The target is a Crp/Fnr family transcriptional regulator from Bradyrhizobium.

Target sequence: MEFVQRSPNRLLAHLSRDDFDLVGGHLRTTQLVHAAELVAAGDDLVDAYFPHSGVISLVVRLTGGEATEIAMIGRDSVFGASAALAGPTALTTAVIQSPGTCSAMPIRRLKEAADQSPTLRAILIRHEQAIFVQAQQSAGCIASHPAMARLARWLLRAKDAGGCDELDFTQEFLGQMLGVRRNAVSYVAAELQKKGAIRFNRGRILITDAIKLEAIACECYGTVKNELSQLKRNPLT

Starting minibinder sequence: SPNETPDQFRRRYAKPAYQAVRRLGPQLRPIMADNLGWAIRAGEPKSTVRRLARELAEFGATIAEIKEIIKLY

The predicted pose of the binder on its target:
Amino acid sequence: MEFVQRSPNRLLAHLSRDDFDLVGGHLRTTQLVHAAELVAAGDDLVDAYFPHSGVISLVVRLTGGEATEIAMIGRDSVFGASAALAGPTALTTAVIQSPGTCSAMPIRRLKEAADQSPTLRAILIRHEQAIFVQAQQSAGCIASHPAMARLARWLLRAKDAGGCDELDFTQEFLGQMLGVRRNAVSYVAAELQKKGAIRFNRGRILITDAIKLEAIACECYGTVKNELSQLKRNPLT
Amino acid sequence: SPNETPDQFRRRYAKPAYQAVRRLGPQLRPIMADNLGWAIRAGEPKSTVRRLARELAEFGATIAEIKEIIKLY
């Protein structure tokens, strides 16, 4: 009985035995409930979250109520590692975009583990750098790319993060995440469906042809995917 | 503006995304400096250390600050 995968979360699954031993005893399984807020910007993080499924969206809210998503955290990463590496204050609001389950642990315990293990510390830093890359690409994408390409990018990133081809959300919420009007979401989704890349019906999108969808997506999808693919390797070896 | 172009509407939402990047970058810089220090301590190849140092400079660290980190480790 060798190397049974210790977690559905890819960060946890790729830890060395020594590093997993530092964190594994502190992990608990919890639910990611759609639309729940894990933390508001300005509040202190108490737990780190390692998704098994589902998607955590990192959002910036304006005083007028508009929200812009800058990053997604799913089964390939962790939310909350910044508080184990730096100060405890959340810089963005975190909302459950897609439901699922995750492993959670106290930030205090993750900090202790990272202080004991240079390898674990380096892994967590790489994941924080990946969040920053997502934020940079999101800002550039919103400023520069057409709505259809942005929606295709968003759907592919959500699929990669959540591990599922079916995505639930309201058109209003997706419009806010993309920075477009709600009725523009319907129009762009209809165009993607016409091209055979998705099926769209009443707050649900099913990706039917990921290859076509990737061809439509802006370059930002590939940039983030490449950065996230680097997270599988021990950053110190 | 009931039918501003999609580009005009989109640009109104780009501002908060840029503001988020401006807040996240300064938070990340000390973490990246620590990563450079840990890489040196772990004995990573000089090419890796140089790459991490360059990334840190791209986030606004001065050459003097980077040299001090390398000198300490």

All structures and binding effects described here are computed, not measured.

## Mutant 1

Problem: What does R10N/A42I/E44D do to the starting binder, the first reference?

Solution: Predicted binding is reduced, and the mutant cannot be placed reliably. Binder R10, in helix 1, hydrogen-bonds to the backbone of target I142 and A143, whereas A42 and E44 hardly engage the target. Asparagine may be too short to reach that backbone, though its effect is not isolated.

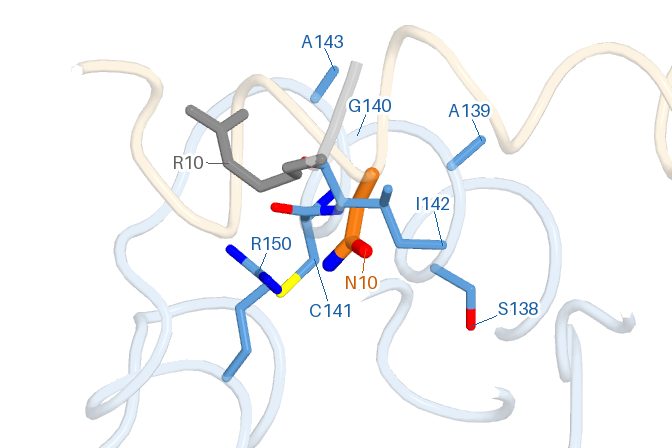
R10N overlaid on the reference pose, with the old side chain gray, the new one orange, and target residues including I142, A143 and R150 blue. Only one of the repeated predictions is pictured each time, with dashes for its possible hydrogen bonds; a bond that most other predictions lack is treated as absent in the text.

## Mutant 2

Problem: How does the binder fare with G25Y/Q27M/D34N in helix 1?

Solution: These substitutions reduce predicted binding. In the reference, binder Q27 rests on target L91, while G25 and D34 graze target F132 and R121, respectively. Tyrosine might crowd F132, but there is no dependable model to confirm this.

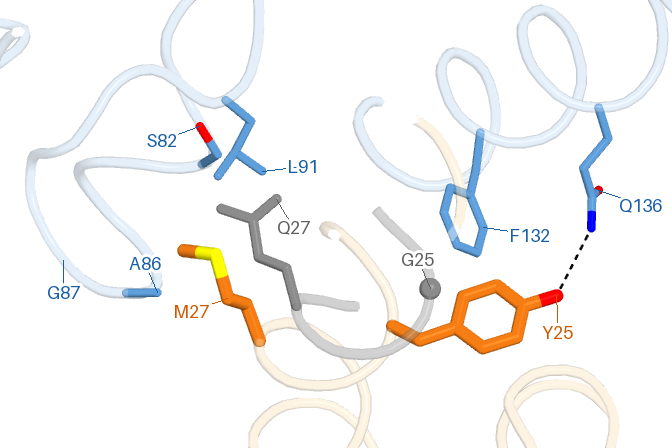
Q27M and G25Y with target A86, L91, F132 and Q136.

## Mutant 3

Problem: What follows from the larger side chains of P2Y/A17N/V21L?

Solution: Predicted binding is reduced, with no clear binding mode. Binder P2 is peripheral, but A17 lies against target A139, and V21 fits among target F132, A135 and Q136. This helix face may have little room for extra bulk.

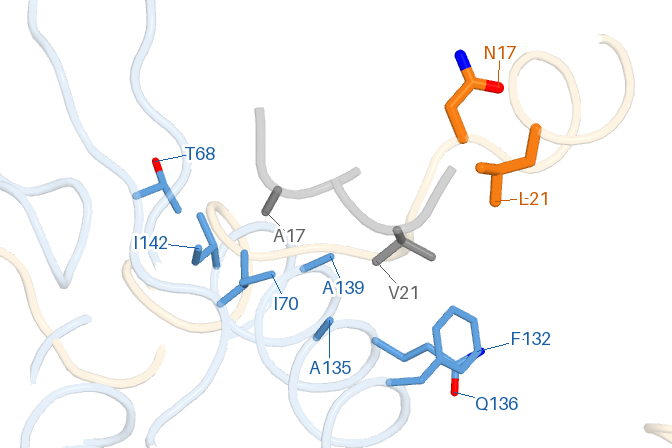
V21L and A17N overlaid on the reference pose, with target F132, A135, Q136 and A139.

## Mutant 4

Problem: What is the effect of Y13H/Q27K/M32Q?

Solution: The result is reduced predicted binding. Binder Y13 normally meets target E66, T68 and G179, Q27 meets target L91, and M32 brushes target Q129. The mutant's placement is uncertain, so contacts cannot identify the cause.

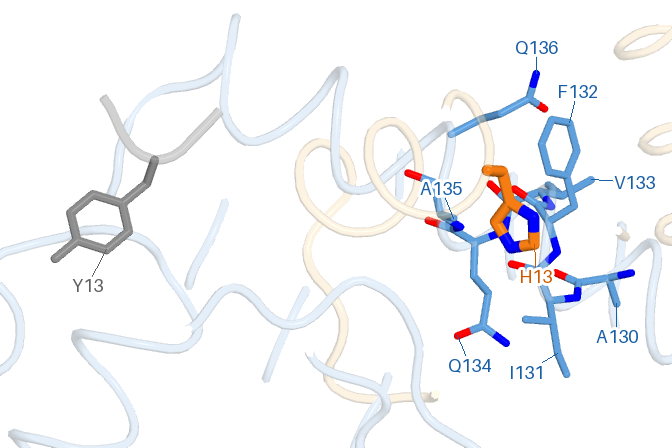
Y13H overlaid on the reference pose, with target A130 through Q136.

## Mutant 5

Problem: How does F9E/V21E/N35F compare with the reference?

Solution: Predicted binding is reduced, and no convincing complex emerges. Binder F9 originally covers target G179, V180 and R181, V21 adjoins target F132, and N35 touches target I125. Burying charge is costly, so the glutamates replacing two hydrophobic residues are plausible causes.

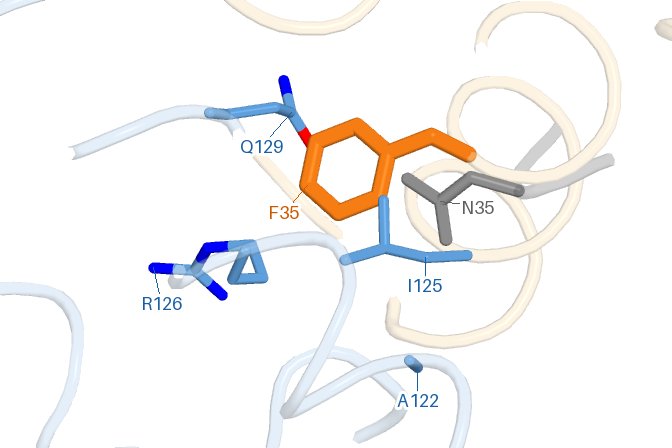
N35F overlaid on the reference pose, with target A122, I125, R126 and Q129.

## Mutant 6

Problem: What happens with the helix 1 pair Y13V/V21T?

Solution: The pair reduces predicted binding and leaves the pose unresolved. The binder loses an aromatic ring beside target E66 and G179 and gains a hydroxyl at the position facing target F132. Either change, or their combination, could be responsible.

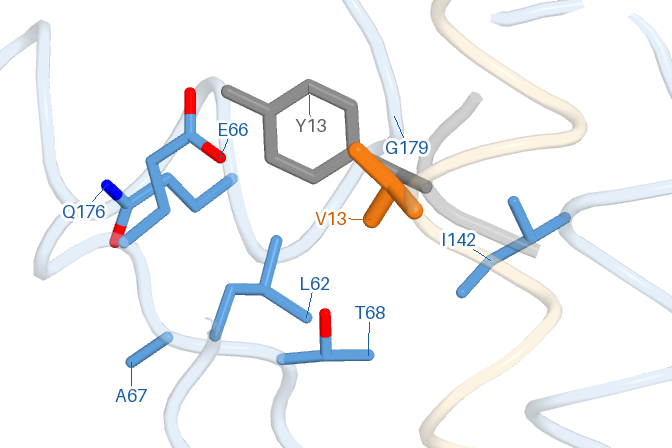
Y13V with target L62, E66, T68, I142 and G179.

## Mutant 7

Problem: What does F9N/R10K/A14E do near the start of helix 1?

Solution: Predicted binding is reduced, without a trustworthy pose. In the reference, binder F9 lies along target G179 to R181, while R10 and A14 both contact target I142. Losing the ring and placing a charge beside isoleucine may disrupt this nonpolar packing.

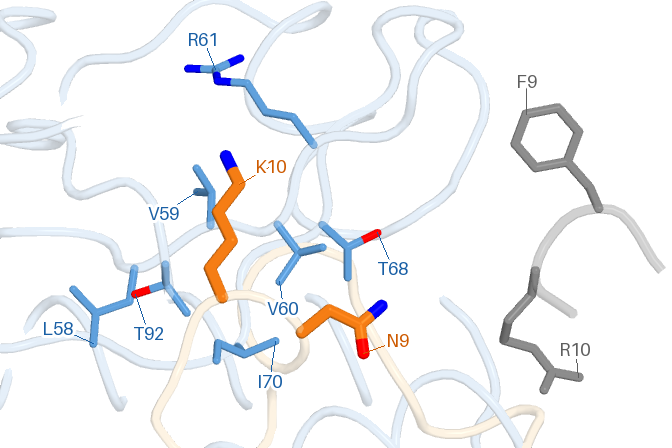
R10K and F9N overlaid on the reference pose, with target V60, T68, I70 and T92.

## Mutant 8

Problem: Does adding a helix 2 substitution to mutant 6, giving Y13V/V21T/F59L, alter the outcome?

Solution: Predicted binding is again reduced relative to the reference. Binder F59 and V21 both lean on target F132 before the change. Leucine does not rescue the pair, and with no reliable structure its own contribution is unclear.

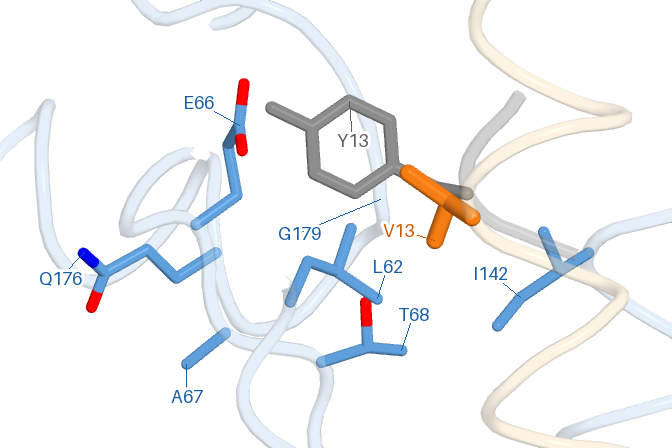
Y13V among target L62, E66, T68 and G179.

## Mutant 9

Problem: How does the binder respond to P2I/Y18E/L28G?

Solution: Its predicted binding is reduced, and its position becomes uncertain. Binder P2 only skims target R181, but Y18 contacts target A139, and L28 nestles against target E128, Q129 and F132. Glycine removes that leucine side chain and tends to destabilize helices, which probably contributes.

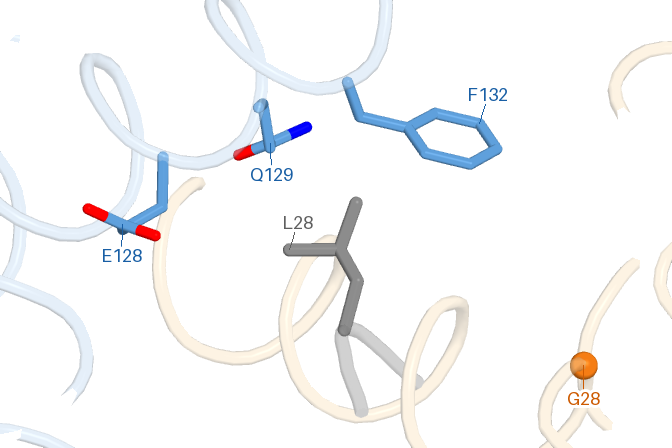
L28G overlaid on the reference pose, with target E128, Q129 and F132.

## Mutant 10

Problem: What comes of changing two charges with E4M/R10E?

Solution: Reduced predicted binding follows, with no well-defined complex. Binder E4 lightly touches target R181, and R10 sits near the like charge of target R150. Glutamate would remove that repulsion, but it cannot donate hydrogen bonds to the target backbone, which may matter more.

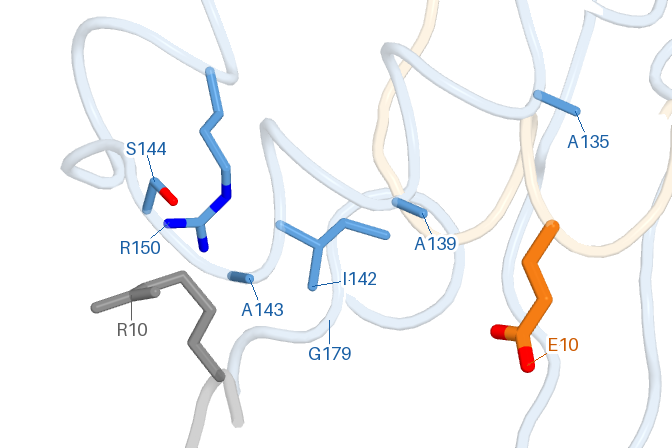
R10E overlaid on the reference pose, with target I142, A143 and R150.

## Mutant 11

Problem: What does Y13V/P16A, spanning one turn of helix 1, do?

Solution: Predicted binding is improved, and this mutant becomes the reference. Binder V13 keeps target T68 and G179 as neighbours, trading the E66 contact and a backbone hydrogen bond to T68 for hydrophobic L62 and I142. Binder A16 retains only target L62, where proline also reached V60 and T68.

Elsewhere, binder F9 and R12 gain contacts with target E66 and L62, respectively, while S1, R10 and A20 lose theirs with target R181, R150 and I70. Since Y13V also appears in mutants 6 and 8, context seems important: removing proline may regularize the helix and help seat the valine.

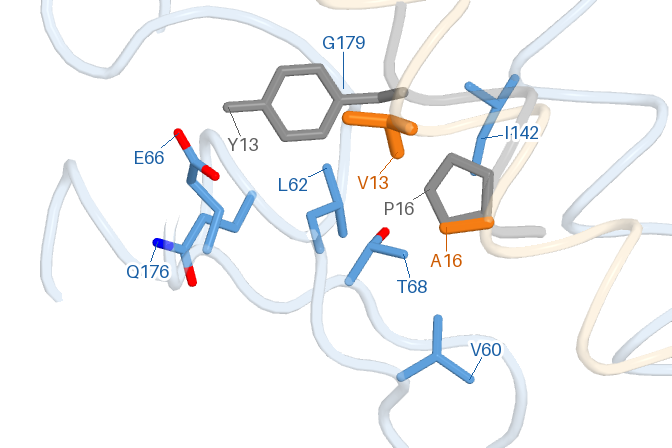
Y13V and P16A with target V60, L62, T68 and I142.

## Mutant 12

Problem: How does A17K/E44R affect the new reference?

Solution: Predicted binding is sharply reduced, and no credible pose remains. Binder A17 sits against target A139, whereas loop residue E44 merely grazes target L236. A long, charged lysine in alanine's small space is the likelier cause, consistent with mutant 3.

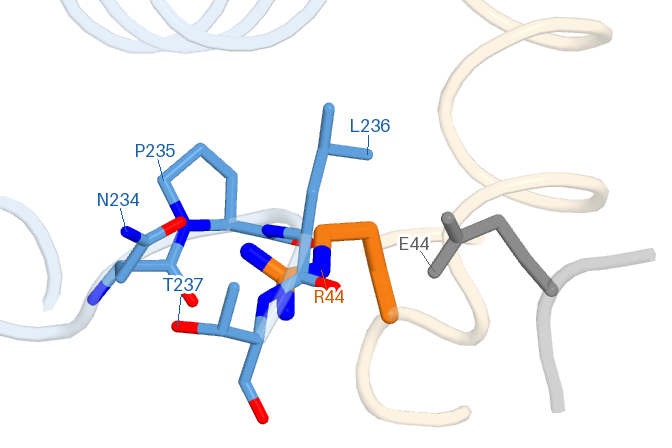
E44R overlaid on the reference pose, with target N234 through T237.

## Mutant 13

Problem: What results from R10Q/W38R/A61E, spread over helices 1 and 2?

Solution: Predicted binding is greatly improved, and all three substitutions carry forward. Binder Q10 loses the hydrogen bond to target A143 but keeps the one to the I142 backbone, without placing a positive charge near target R150. Binder R38 exchanges tryptophan's contacts with target P118 and L236 for a salt bridge to D115, and touches target R121 despite their like charges.

Binder E61, like the alanine before it, makes no lasting contact. Binder T62 gains target F132, while M32 and F59 lose target Q129. Relieved repulsion and the salt bridge probably help, but neither is tested alone.

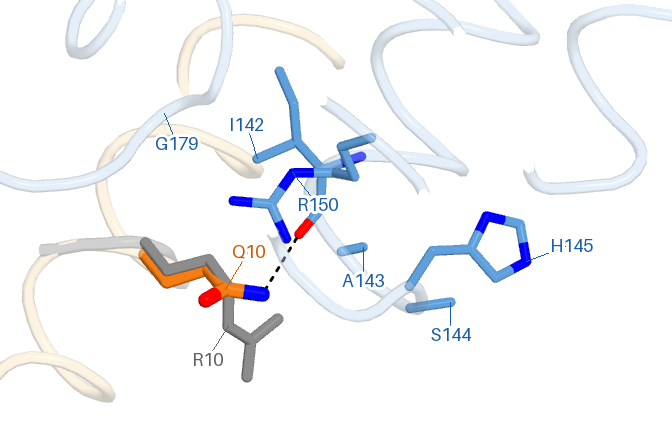
R10Q with target I142, A143, H145 and R150.

## Mutant 14

Problem: What happens when R22Y/P30D/F59L is added?

Solution: This set strongly improves predicted binding and becomes the reference. Binder positions 22 and 30 have no persistent target contact before or after, and L59 meets target F132 as phenylalanine did. Binder Q10 adds a hydrogen bond to the target H145 backbone, L24 reaches target T92, and M32 regains target Q129.

The substituted residues' own contacts do not explain the gain. Replacing another proline may let helix 1 settle more closely against the target.

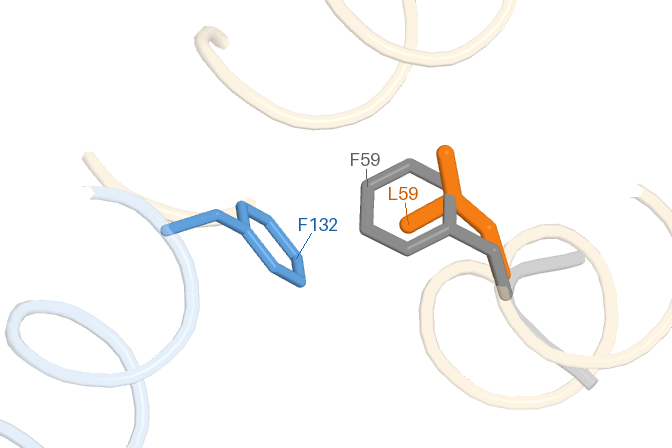
F59L with target F132.

## Mutant 15

Problem: Where does V21T/Y73L leave the binder?

Solution: Predicted binding is essentially unchanged, so the reference stays. Binder T21 keeps valine's contacts with target F132, A135 and Q136 and hydrogen-bonds to the A135 backbone, perhaps offsetting the cost of burying a hydroxyl. Binder L73 loses tyrosine's faint contact with target A143, Y18 gains target G140, and L24 loses target T92.

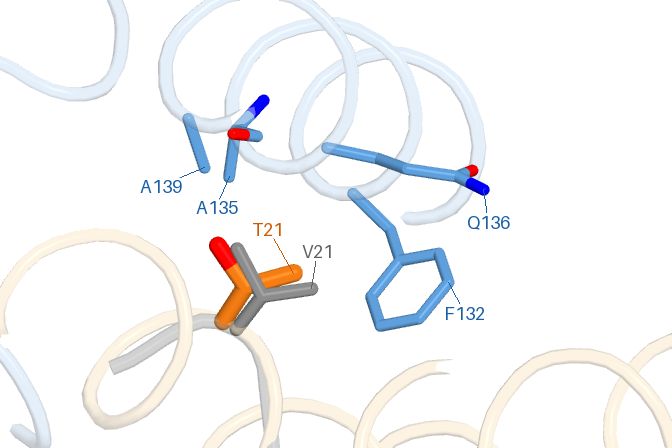
V21T with target F132, A135, Q136 and A139.

## What the predictions favor

The best design is mutant 14, which carries R10Q/Y13V/P16A/R22Y/P30D/W38R/F59L/A61E and has greatly improved predicted binding over the start.

Final sequence: SPNETPDQFQRRVAKAAYQAVYRLGPQLRDIMADNLGRAIRAGEPKSTVRRLARELAELGETIAEIKEIIKLY

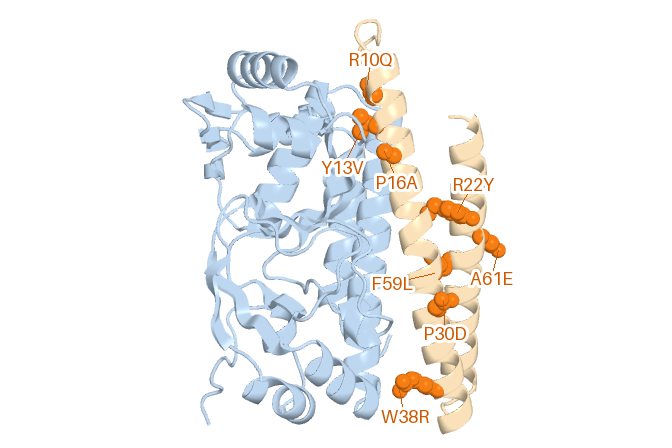
The final complex, with the target pale blue, the binder pale orange, and side chains that differ from the start as orange spheres.

The predictions favor a long helix with a mostly nonpolar face. Binder F9, V13 and A14 cover the target patch around I142 and G179, while L24, L28 and I31 extend across target L91, F132 and I125, supported by L59 from helix 2. Compact side chains suit the middle: alanine at binder position 17 and valine at 21, where threonine is tolerated in the final background.

Polar contacts flank this face. The favored design has a neutral hydrogen-bond donor with glutamine's reach at binder position 10, and arginine at 38 opposite target D115. Binder E4 and R12 form further salt bridges with target R181 and E66, respectively.

The predictions argue against prolines at binder positions 16 and 30, bulk or charge at 17 and 21, polar replacements for F9, glycine at 28, and asparagine, lysine or glutamate at 10. Because every mutant combines substitutions, these preferences for individual positions remain inferences.